# Editing a minibinder against a Dietzia helix-turn-helix regulator

This site poses a problem of mixed chemistry: its helices expose hydrocarbon side chains among acidic and basic ones. A binder must cover the greasy surface without burying a charge that has no partner. The target is a helix-turn-helix transcriptional regulator from Dietzia, possibly just one domain of it, and the binder is a 92-residue helical miniprotein. Every structure and binding outcome here is computed, not measured.

Target sequence: MPISDHKFSPMELREREVVRRAIGTVVARLRKAAALSQVEVAEQANMSERELRRIEKGVGGTPLDRLWPLARAINSTPEEIVLEAQKLISADPELG

Starting binder: MERYTKREKLKFEFFKFYLERKIERAKEAGKSEEYIRFLEMLLRLVERKEEEQNRRNREFNRIMGEIVPDGEDGDDEEFGEIYREFRRRMRQ

Initially, the binder's second helix lies against target Leu64, Trp68 and Pro78, and its third against target Val19, Val82 and Ile89. Each trial edits the parent sequence, meaning the best binder so far.

## Trial 1

Carrying Glu34 to Ala and Leu45 to Phe, both in helix 2, the binder is probably weaker than the parent sequence. Alanine cannot keep the salt bridge to target Arg72 and only grazes target Trp68. Phe45 adds contact with target Leu83, which apparently does not compensate. Neither edit is kept.

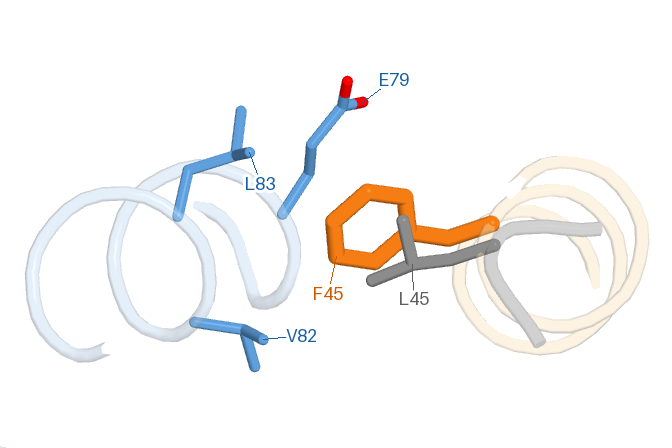
Leu45 to Phe beside target Glu79, Val82 and Leu83, with the old side chain gray, the new one orange and target residues blue. Only one of the repeated predictions is pictured each time, with dashes for its possible hydrogen bonds; the text counts only contacts that most of the models share.

## Trial 2

With Glu59 to Val and Ile63 to Trp in helix 3, predicted binding goes down. Valine cannot hydrogen-bond to target Ser90 as the glutamate does. Trp63 reaches target Ile23 but gives up Ala85, Gln86 and Ile89, suggesting that its ring fits this hydrophobic patch poorly. Both edits are dropped.

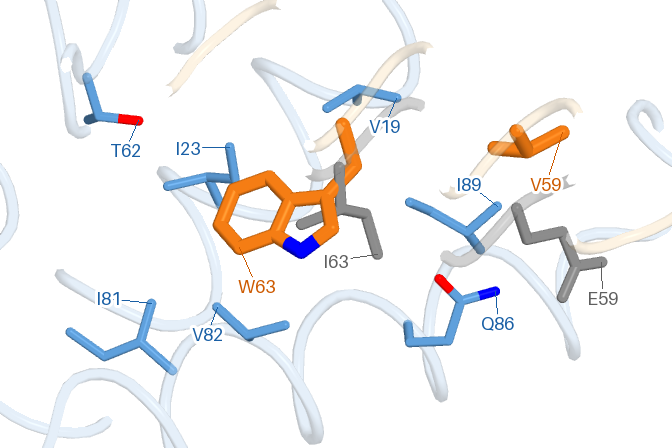
Ile63 to Trp and Glu59 to Val, with target Val19, Ile23, Val82 and Ile89.

## Trial 3

Once Asp70 to Asn and Tyr83 to Val are introduced, the modelled interaction persists essentially unaltered. Loop residue 70 loses a marginal touch on target Pro63, and residue 83, in helix 4, leaves target Met1. Those contacts seem dispensable. The parent sequence stays.

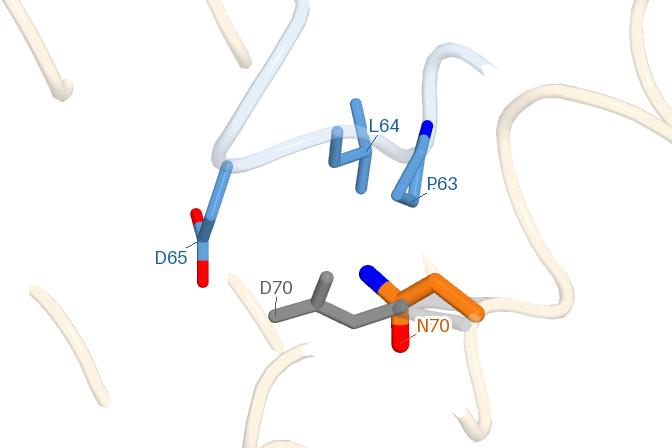
Asp70 to Asn near target Pro63, Leu64 and Asp65.

## Trial 4

Under Leu10 to Glu, Glu34 to Gln, Arg48 to Leu and Ile67 to His, predicted binding is far worse, and the edits are discarded. The binder cannot be placed reliably, so explanations rest on the old contacts. Leu10 has no lasting ones, but Glu34 and Arg48 pair with target Arg72 and Glu79, and Ile67 nestles against target Leu64 and Leu67. Removing those charges or putting polar histidine among leucines could each hurt.

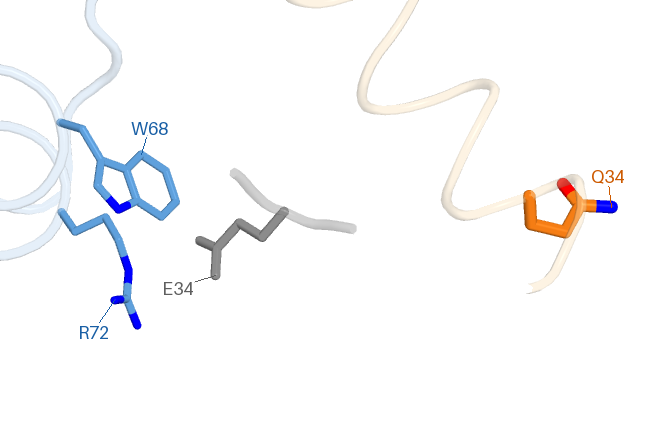
Glu34 to Gln, laid onto the earlier pose, beside target Trp68 and Arg72.

## Trial 5

Carrying Lys49 to Pro and Glu66 to Arg, the binder is probably much weaker, so neither edit survives. Again its position is uncertain. Proline removes the side chain that hydrogen-bonds to target Gln86 and may distort helix 2. In helix 3, Glu66 pairs with target Arg20 and lies against Arg16, so arginine there would likely be repelled.

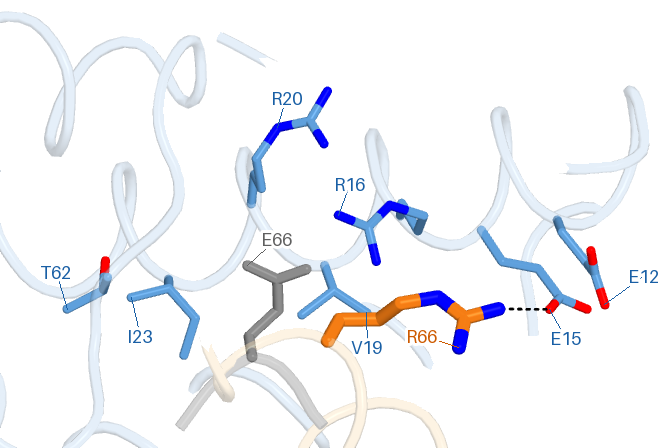
Glu66 to Arg, with target Arg16, Val19 and Arg20.

## Trial 6

With Ile63 to Leu and Ile67 to Val, predicted binding stays about where it is. Leu63 keeps the old contacts and adds target Ile23. Val67 retains both target leucines and the backbone hydrogen bond to target Leu64. These modest aliphatic swaps appear tolerated but are not adopted.

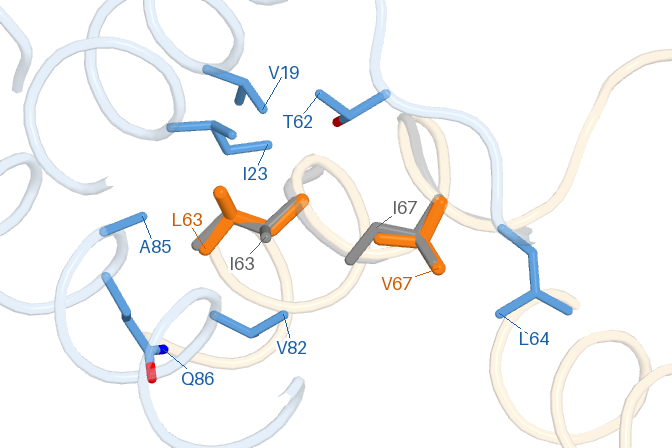
Ile63 to Leu and Ile67 to Val, with target Val19, Ile23, Leu64 and Val82.

## Trial 7

Once Ile67 to Leu and Gly71 to Glu are introduced, the modelled interaction strengthens. Binder Leu67 keeps the isoleucine's partners, loop residue 71 loses a faint contact with target Pro63, and binder Leu42 now meets target Leu64. Leucine may sit more comfortably in the helix, but the contacts do not clearly explain the gain. Both edits enter the parent sequence.

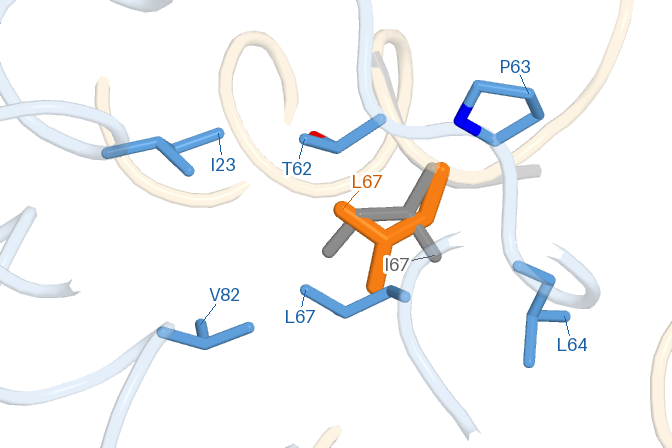
Ile67 to Leu among target Ile23, Leu64, Leu67 and Val82.

## Trial 8

Under Leu39 to Trp and Glu59 to Lys, binding is predicted to be worse. Trp39 presses more fully against target Leu64, but nearby binder Glu34 leaves target Trp68 and binder Tyr35 loses its hydrogen bond to target Asp65. The large ring may crowd its helix 2 neighbours. Lys59 keeps target Ile89 but loses the bond to Ser90. Both are set aside.

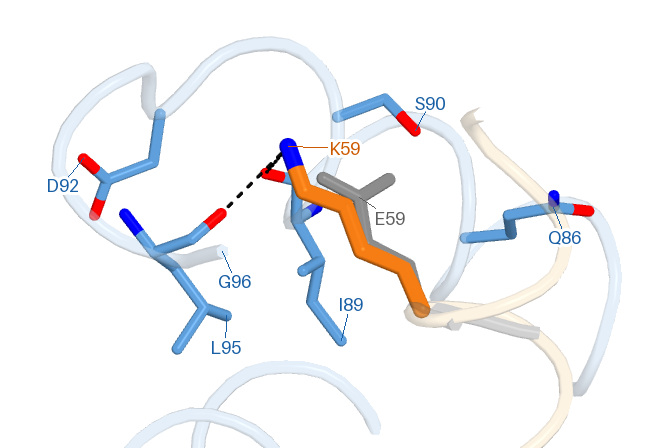
Glu59 to Lys near target Gln86, Ile89 and Ser90.

## Trial 9

Carrying Tyr18 to Met and Leu45 to Tyr, the binder is probably weaker, and the parent sequence stands. Residue 18, in helix 1, loses a slight contact with target Leu64. Tyr45 loses target Leu83, which the leucine touches in this parent, and binder Lys49 releases target Gln86. Together with trial 1, this suggests that rings suit position 45 poorly, though neither is tested alone.

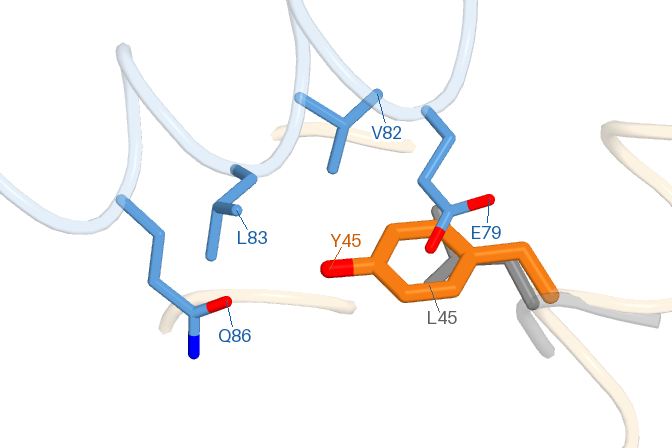
Leu45 to Tyr beside target Glu79, Val82, Leu83 and Gln86.

## Trial 10

With Ile63 to Val and Tyr83 to Val, predicted binding goes up, and both edits are kept. Val63 trades target Val19, Gln86 and Ile89 for Ile23 while retaining Val82 and Ala85. Binder Met64 and Glu66 gain target Val82 and Ile23 respectively, although binder Glu59 loses its bond to target Ser90. The smaller side chain may let helix 3 settle differently. Val83 lies off the interface and is part of the neutral trial 3, which points toward position 63 without proving it.

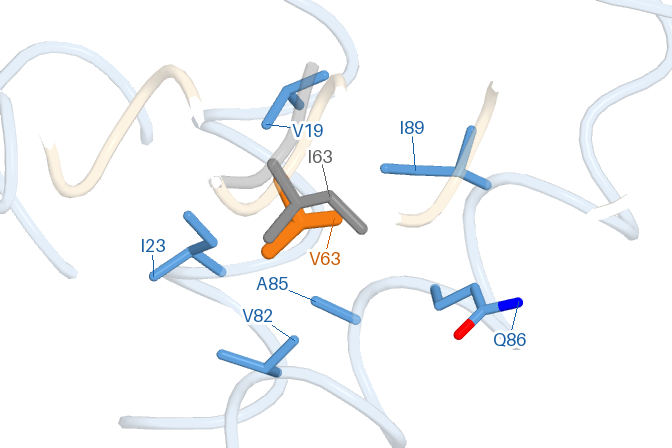
Ile63 to Val, with target Val19, Ile23, Val82 and Ala85.

## Trial 11

Once Glu51 to Ala, Glu59 to Asn, Val68 to Ile and Val83 to Arg are introduced, the modelled interaction strengthens, and all four carry forward. Only Asn59 touches the target consistently, keeping Ile89 and restoring the hydrogen bond to Ser90, a natural partner for a small amide. Binder Asn57 also bonds to target Gln86 and binder Leu67 reaches target Val82, while some other packing is lost. The remaining edits could act through the binder's fold, so the credit cannot be divided.

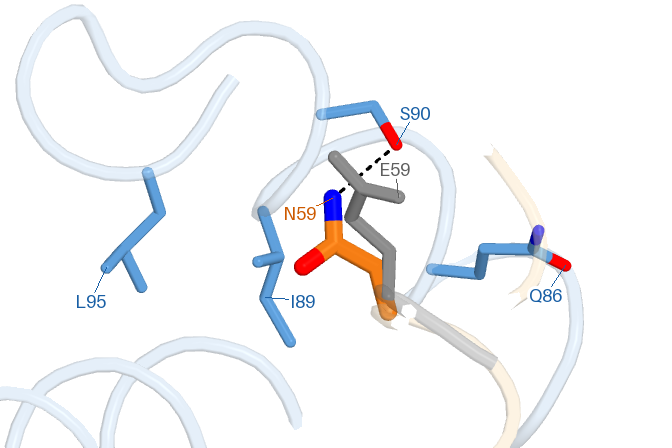
Glu59 to Asn beside target Gln86, Ile89 and Ser90.

## Trial 12

Under Glu34 to Met, Phe38 to Trp, Leu67 to Phe and Glu72 to Gln, predicted binding is worse. Trp38 trades target Leu64 for Ala71 and Arg72, Phe67 adds target Ile23 and Thr62, and Gln72 stays clear. However, Met34 forfeits the salt bridge to target Arg72, and binder Arg62 loses its bridge to target Glu15. Broader packing seems not to repay those losses, and nothing is retained.

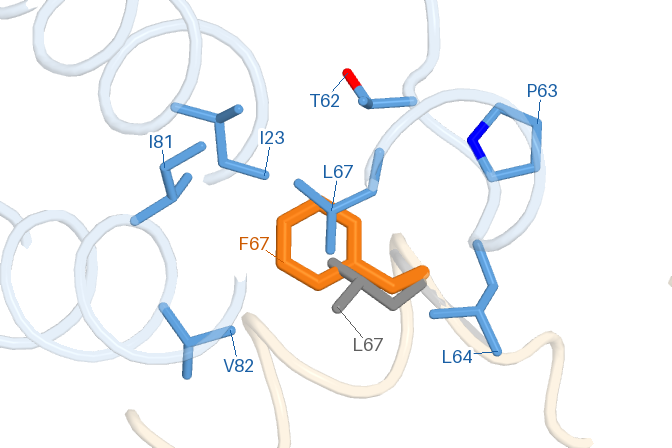
Leu67 to Phe among target Ile23, Thr62, Leu64, Leu67 and Val82.

## Trial 13

Carrying Gly65 to Asn in helix 3 and Asp70 to Ser in the following loop, the binder is probably weaker. Neither position holds the target before or after, so direct contacts offer no explanation. A backbone adjustment is possible, since binder Met64 and Leu67 both leave target Val82. The parent sequence is unchanged.

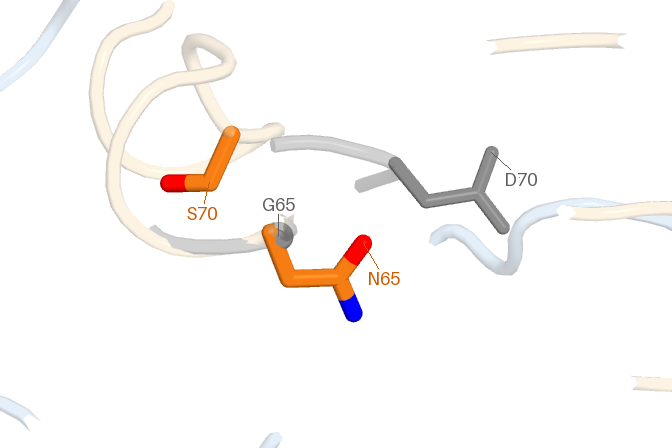
Asp70 to Ser and Gly65 to Asn, with the old binder laid onto the new pose and no target residue close enough to draw.

## Trial 14

With Phe38 to Tyr, Phe60 to His, Arg62 to Lys and Met64 to Phe, predicted binding falls steeply, and the set is dropped. Tyr38 adds a hydrogen bond to the backbone of target Leu64, and Lys62 preserves the bridge to target Glu15. But His60 loses target Val82 and Phe64 only brushes it. Uncovering that hydrophobic residue is a plausible cost.

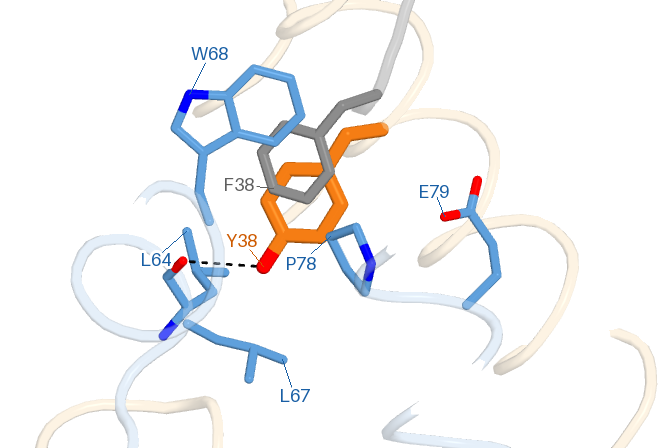
Phe38 to Tyr beside target Leu64, Trp68 and Pro78.

## Trial 15

Once Lys22 to Arg, Glu34 to Met, Leu39 to Ile and Glu72 to Ala are introduced, the modelled interaction weakens. Arg22, in helix 1, still pairs with target Asp65, but both it and Ile39 lose target Leu64. Met34 touches target Arg72 without offering an opposite charge, and Ala72 stays away from the target. Lost packing and charge pairing may both matter. None is kept.

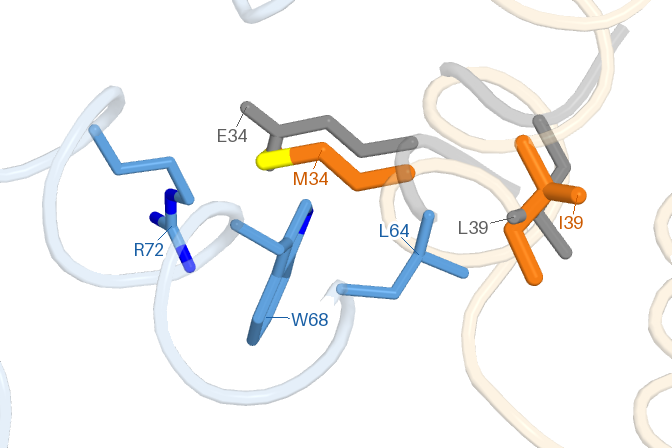
Glu34 to Met and Leu39 to Ile, with target Leu64, Trp68 and Arg72.

## Trial 16

Under Lys22 to Arg, Phe60 to Ser, Arg62 to Asn and Val63 to Met, predicted binding is far worse, so these edits are rejected. The binder shifts on the target. Arg22 again leaves target Leu64, Ser60 abandons target Val82 and Gln86, and neutral Asn62 cannot form a salt bridge with target Glu15. Met63 adds target Val19 and Gln86, apparently too little to offset this.

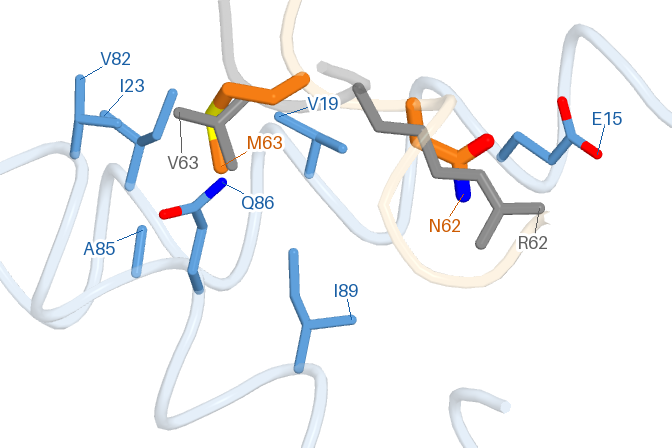
Val63 to Met and Arg62 to Asn, with target Glu15, Val19, Ile23 and Val82.

## The resulting design

The best design comes from trial 11. It carries Ala51, Asn59, Val63, Leu67, Ile68, Glu71 and Arg83, has a confidently modelled interface, and is predicted to bind far better than the starting binder.

Final sequence: MERYTKREKLKFEFFKFYLERKIERAKEAGKSEEYIRFLEMLLRLVERKEAEQNRRNRNFNRVMGELIPDEEDGDDEEFGEIRREFRRRMRQ

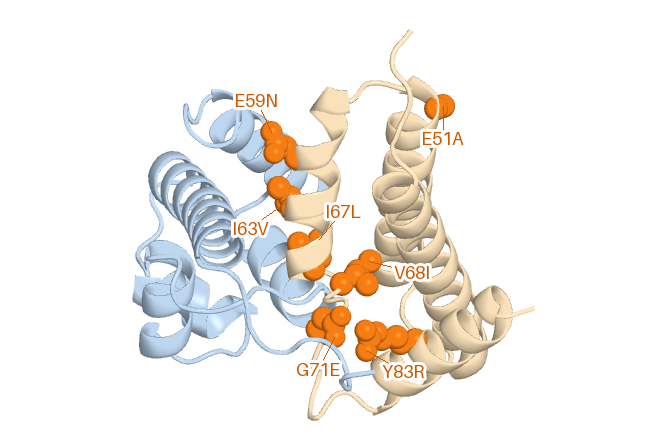
The final complex, with the target pale blue, the binder pale orange and side chains that differ from the start as orange spheres.

## What this target asks of a binder

Because edits always come in groups, these preferences are inferences. The predictions favor compact aliphatic residues on binder helix 3: Val63 against target Ile23, Val82 and Ala85, and Leu67 against target Leu64, Leu67 and Val82. Binder Phe60 and Met64 complete the cover over target Val82. On helix 2, they favor keeping Phe38 and Leu39 against target Leu64, and Leu45 against target Leu83.

Around this core, they favor complementary charges: binder Glu34 with target Arg72, Glu66 with target Arg20, Arg62 with target Glu15, and Lys22 with target Asp65. Polar side chains suit the edge, where binder Asn59 bonds to target Ser90, and binder Lys49 and Asn57 bond to target Gln86.

The predictions argue against neutralizing binder position 34, reversing the charge at 66, placing proline at 49, making 60 polar, or putting aromatic rings at 39, 45, 63 or 67. Bulkier side chains often reach more of this target in designs that are nonetheless predicted to bind less well.